# Editing a minibinder against a DOG1 domain-containing protein

The target is a DOG1 domain-containing protein from flowering plants (Mesangiospermae), possibly just one domain of it. Its site is a mostly helical, largely hydrophobic surface, faced by a three-helix, 79-residue minibinder. All structures and outcomes here are computed, not measured.

Target sequence: MSEAPPKQVAIAMEKLGQAERIIADIQIDADCLLEALFISAGQPHQGNIKPIQVFVREHECMEQHFQDLQSLVLMK

Starting binder: EEEEEEALEELASSSSSGSETETALESAETALENAVITLKVILDLFDAALKAIQNGGGGPKKIKPLLNKLRPVLAIIKQ

Co-folded model of the target and the binder:
Amino acid sequence: MSEAPPKQVAIAMEKLGQAERIIADIQIDADCLLEALFISAGQPHQGNIKPIQVFVREHECMEQHFQDLQSLVLMK
Amino acid sequence: EEEEEEALEELASSSSSGSETETALESAETALENAVITLKVILDLFDAALKAIQNGGGGPKKIKPLLNKLRPVLAIIKQ
């Protein structure tokens, strides 16, 4: 008779799954940002604007994913 | 990721009891809140790195200490 299970458990598991996916995206963003920092450090001159532009774009992506995660957590 | 996997394992072990399932869900919510705090720290460190680069003094001398601080925080998230 568990066919009338608590729907709250199913909803919570779905939210955990979404949070897991968002966290994975943030880990990818962090890896990209680390790579951009490493490339920037390997070119000591400041004429390498391409890594900086990549860094800015990835930072904005990470901020968006973080806000998505924060919003998901608050709905609880 | 590891915090979410741990919470799912708790749910499986307590799925035979509704009240124990609610306790496992609260543990998962706490783990998510901790993950948000940790990710905020990482985001702030990357923001500091961006500002250091944009101020024209973002050579390896300023970036390397930030990378060293990021490594342990990133390791926490991967758990």

Each candidate edits the best design so far, the incumbent, and only winning candidates' edits carry forward. Residues are the binder's unless marked as the target's.

## Candidate 1

Q: E1→Q changes a loop residue grazing target I23, A24 and Q27; G59→A changes one without steady contact. Does this candidate at least equal the incumbent?

A: Yes, it matches it in predicted binding, without replacing it. Neither new residue holds a target contact.

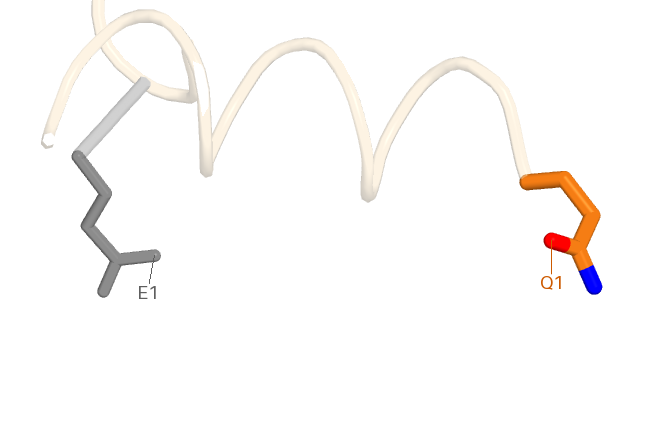
E1→Q, old side chain gray and new orange, with no target residue (otherwise blue) near enough to draw. Dashes in these pictures mark polar contacts in a single prediction; some don't hold up in repeat predictions, and the text doesn't count them.

## Candidate 2

Q: L11 brushes target M13, and E33 brushes target V73. Do L11→F and E33→R improve binding?

A: No, predicted binding stays about the same. F11 has no lasting contact and R33 still only brushes target V73, so both seem peripheral.

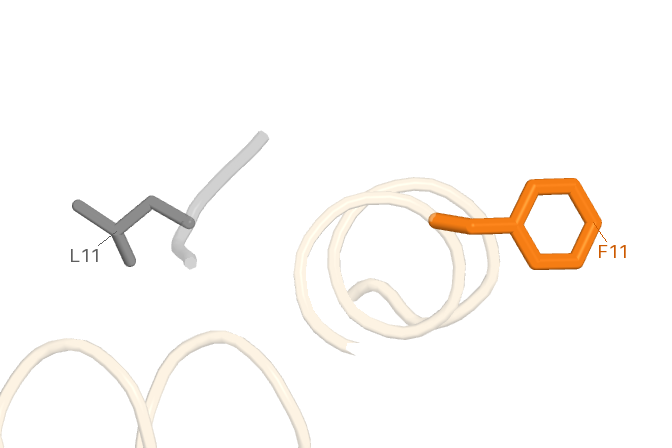
L11→F, with no target residue close enough to show.

## Candidate 3

Q: A28 meets target L16, K40 meets target F66, and F46 sits among target A30, L33, L34, L37, F55 and M62. Any penalty from A28→L, K40→R and F46→H, all in helix 2?

A: Yes, a large predicted penalty, with no reliable bound arrangement. Polar histidine probably suits that hydrophobic pocket poorly, though the other edits may contribute.

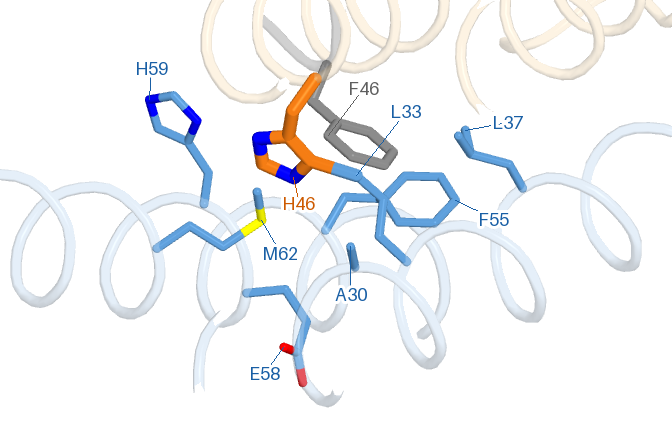
F46→H among target A30, L33, L37, F55 and M62.

## Candidate 4

Q: A28 touches target L16, A35 grazes target I23, and L39 lies against target I26 and F66. Are A28→L, A35→I and L39→K beneficial?

A: No, they are predicted to be highly detrimental, and the binder cannot be confidently placed. Burying lysine's charge is one plausible cause, crowding at the former alanines another.

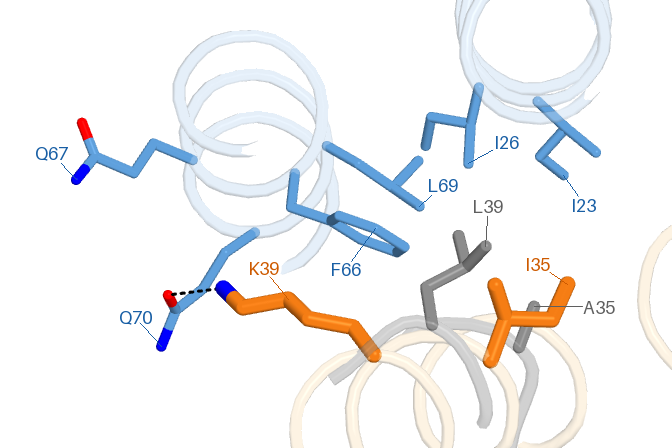
L39→K and A35→I near target I23, I26 and F66.

## Candidate 5

Q: E22→A alters a residue off the interface, and L39→W enlarges one touching target I26 and F66. Does the pair clear the incumbent's bar?

A: Yes, it surpasses it in predicted binding and becomes the incumbent. W39 keeps both partners and adds target Q27, A30 and M62, while E29 gains a salt bridge to target K15. The broad ring likely fills this surface better, though it is not tested alone.

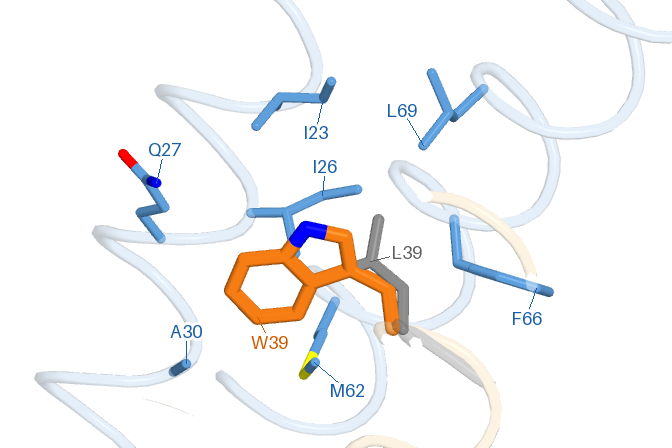
L39→W beside target I26, Q27, A30, M62 and F66.

## Candidate 6

Q: D47 lies near the like-charged target E63, and A49 rests on target L37. Do D47→P and A49→G strengthen binding?

A: No, predicted binding is far worse, and no dependable complex emerges. Proline and glycine both tend to destabilize helices, so helix 2 probably suffers.

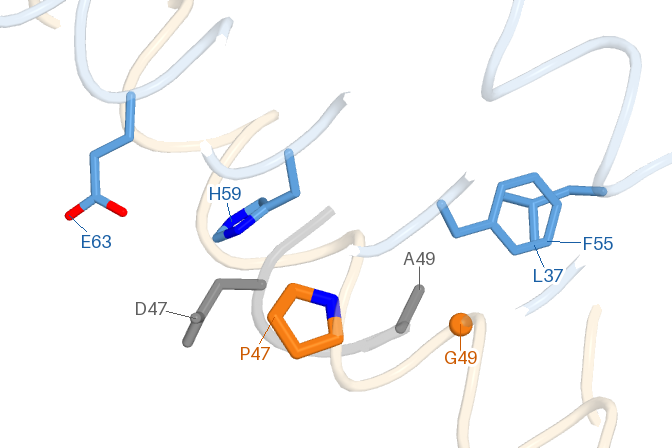
D47→P and A49→G near target L37, F55, H59 and E63.

## Candidate 7

Q: F46 nestles among target A30, L33, L34, F55 and M62, and I53 touches target I52 and F55. Is there a cost to F46→S and I53→Q?

A: Yes, a large predicted cost, leaving the binder's placement uncertain. Polar replacements presumably cannot supply the hydrophobic packing.

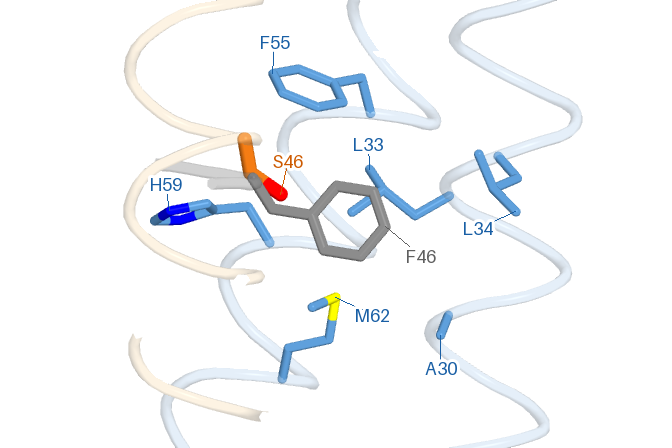
F46→S among target A30, L33, L34, F55 and M62.

## Candidate 8

Q: E6 lacks steady contact, L32 touches target L16, A19 and V73, and K40 touches target F66. Do E6→F, L32→A and K40→W benefit engagement?

A: No, they are predicted to be detrimental. A32 retains only target V73, W40 stays on target F66, and E29's salt bridge disappears. Alanine may be too small, or either aromatic unhelpful.

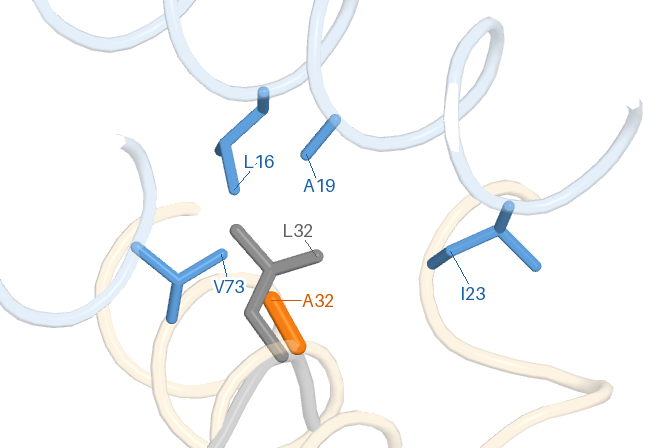
L32→A near target L16, A19 and V73.

## Candidate 9

Q: W39→L removes the ring spanning target I26, Q27, A30, M62 and F66. A49→L alters a contact with target L37, and I53→M those with target I52 and F55. Does this hold level with the incumbent?

A: No, it falls far short in the prediction. L39 keeps only target I26 and F66, L49 merely grazes target L37 and F55, and M53 adds target L37. Losing tryptophan's reach is a likely contributor.

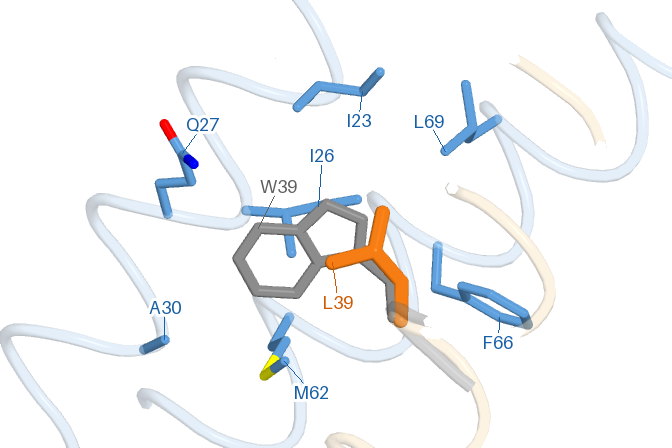
W39→L beside target I26, Q27, A30, M62 and F66.

## Candidate 10

Q: E6 has no regular partner, while L32 touches target L16, A19 and V73. Do E6→M and L32→V improve binding?

A: Yes, predicted binding goes up, making this the incumbent. M6 stays uninvolved and V32 keeps only target A19. E29 trades its salt bridge for packing against target L16, and P60 reaches target Q43. These contacts do not clearly explain the gain.

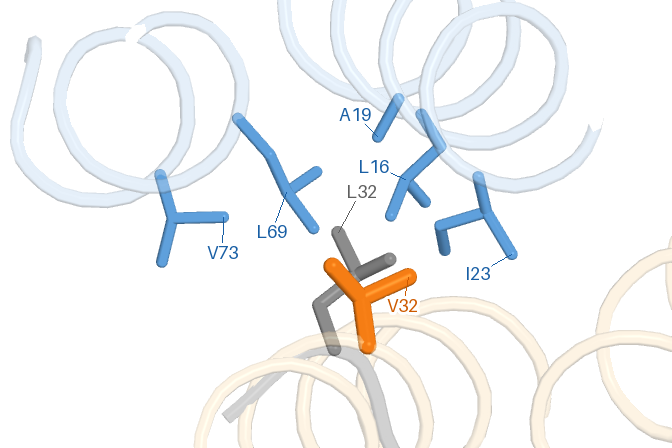
L32→V near target L16, A19 and V73.

## Candidate 11

Q: L8 in helix 1 rests on target L16, and A35 on target I23. Any penalty from L8→H and A35→T?

A: Yes, a predicted penalty. T35 keeps its partner but H8 does not, so lost hydrophobic contact may be responsible.

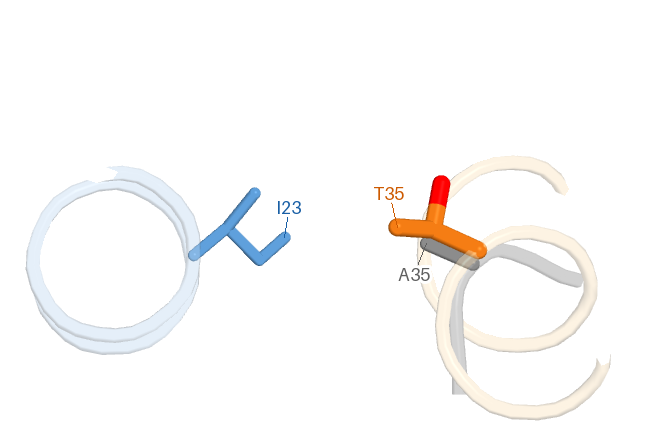
A35→T beside target I23.

## Candidate 12

Q: G56 in helix 2 skims target Q46, and K64 in helix 3 skims target A41. Can G56→Q and K64→R be called beneficial?

A: No, they are detrimental as modelled. Neither maintains a contact, and P60 loses target Q43. Perhaps glycine helps the nearby turn position helix 3.

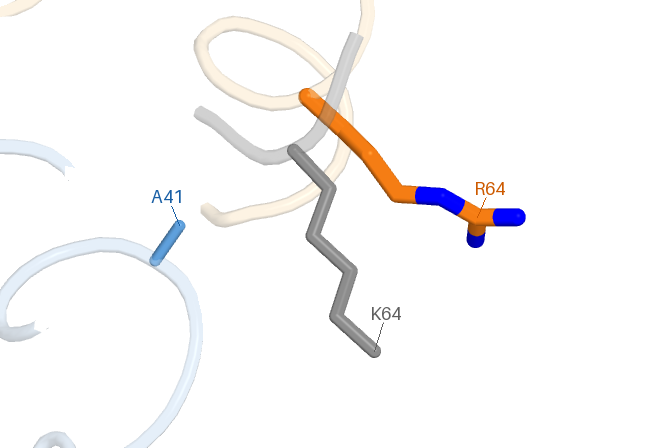
K64→R near target A41.

## Candidate 13

Q: L8 touches target L16, I53 touches target I52 and F55, and K78 has no steady partner. Do L8→A, I53→L and K78→R meet the incumbent's standard?

A: No, predicted binding falls short. A8 loses contact and L53 keeps only target F55. Lost packing apparently outweighs R78's new salt bridge to target D31.

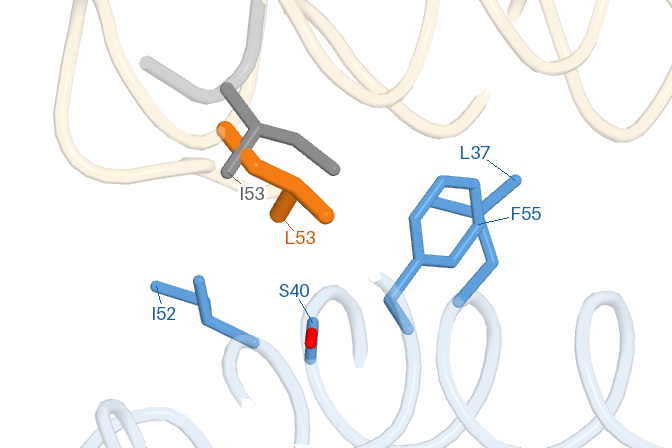
I53→L near target I52 and F55.

## Candidate 14

Q: E4 grazes target I23, L11 grazes target M13, and K40 lies against target F66. Do E4→K, L11→M and K40→M tighten binding?

A: No, predicted binding is far worse. K4 and M11 lack steady contacts, M40 keeps its partner, and helix 3 loses target S40 and Q43. These modest changes hardly explain so large a drop.

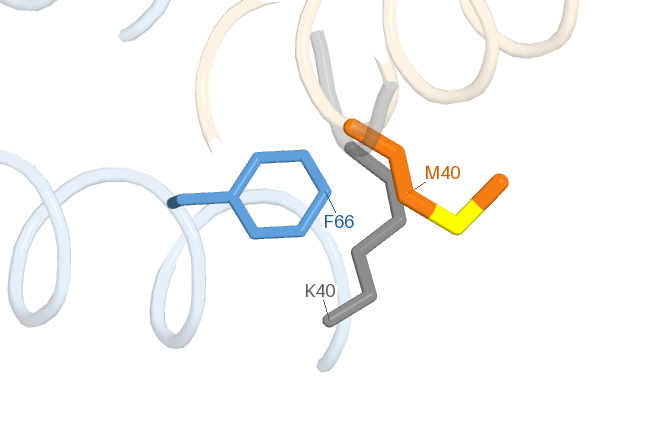
K40→M beside target F66.

## Candidate 15

Q: S19 is off the interface, A35 touches target I23, and D47 sits near the acidic target E63. Do S19→P, A35→K and D47→T carry a penalty?

A: None; they bring a predicted bonus and a new incumbent. P19 remains uninvolved, K35 adds a salt bridge to target E20, and T47 packs against and hydrogen-bonds to target H59. Better charge matching plausibly helps, though no edit is isolated.

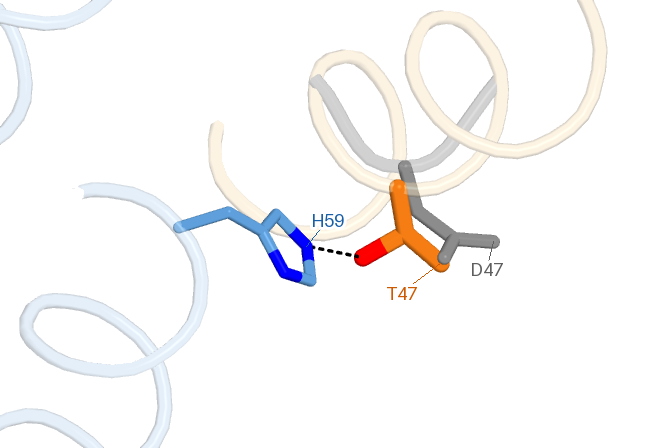
D47→T beside target H59.

## Candidate 16

Q: T23 and I37 lack steady contacts, and A49 now only grazes target F55. Are T23→E, I37→N and A49→I good for engagement?

A: Yes, they are predicted to be beneficial and join the incumbent. Of the three, only I49 engages, against target L37 and F55. It may fill a hydrophobic gap, which leucine in candidate 9's different setting did not.

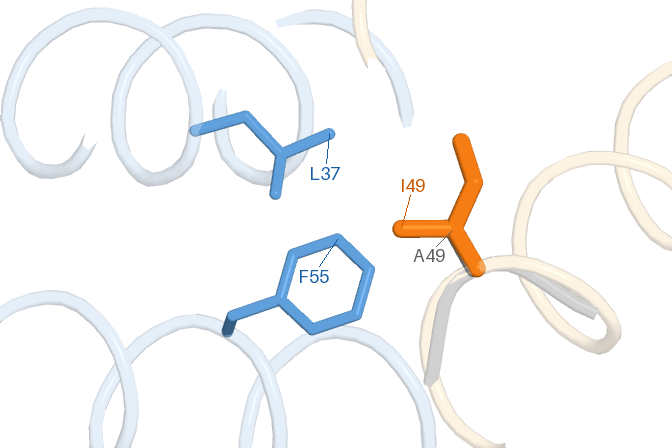
A49→I beside target L37 and F55.

## Candidate 17

Q: E2→P and E9→L in helix 1 and P72→E in helix 3 replace residues without steady contacts. Is the result at least as good as the incumbent?

A: No, it is predicted to fall far short. The new residues also lack partners, yet I49 and I53 lose target F55, and P60 loses target A41. An indirect shift of the helices is possible.

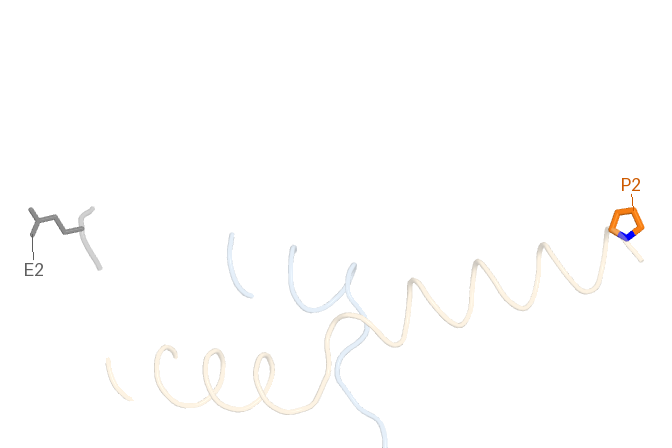
E2→P, with no target residue within drawing distance.

## Candidate 18

Q: Neither E9 nor loop residue S16 holds a target contact. Do E9→L and S16→L improve binding?

A: No, predicted binding stays about the same, although L9 now meets target M13 and L16. The binder's L16 stays uninvolved. This suggests that candidate 17's drop owes more to E2→P or P72→E.

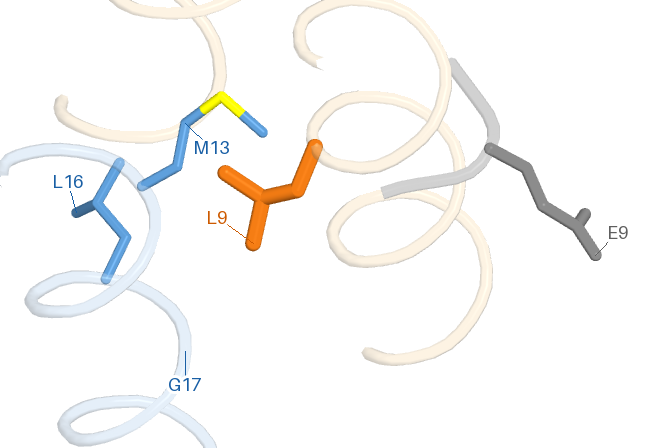
E9→L near target M13, L16 and G17.

## The resulting design

Candidate 16 is the overall best, with a confidently modelled interface and far better predicted binding than the start. It carries E6→M, S19→P, E22→A, T23→E, L32→V, A35→K, I37→N, L39→W, D47→T and A49→I.

Final binder: EEEEEMALEELASSSSSGPETAEALESAETAVENKVNTWKVILDLFTAILKAIQNGGGGPKKIKPLLNKLRPVLAIIKQ

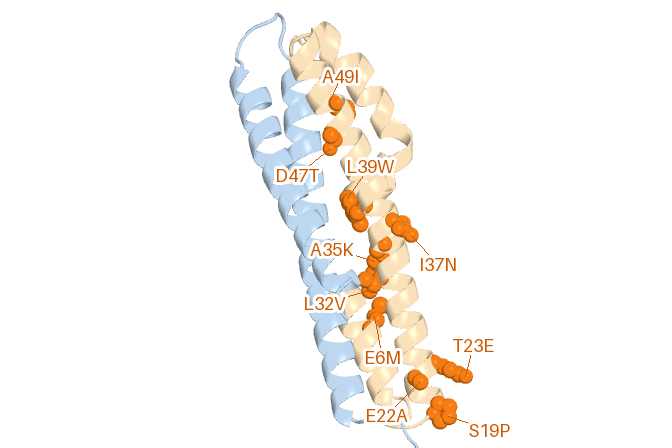
The final complex, target pale blue and binder pale orange, with side chains changed from the start as orange spheres.

## What this target wants

The predictions favor a hydrophobic face along helix 2: aromatics at 39 and 46, supported by aliphatic V32, V36, L43, I49, L50 and I53. Helix 3 extends the packing through P60, I63, L67 and L74. Alongside, they favor matched polar groups, with K35 near target E20, uncharged T47 at target H59, and K78 near target D31.

They disfavor designs with polar or charged residues at 39 or 46, helix breakers in the middle of helix 2, or histidine or alanine replacing L8. Since edits come in groups, these assignments are inferences. An extra contact does not guarantee better predicted binding, and residues off the interface are not automatically safe to change.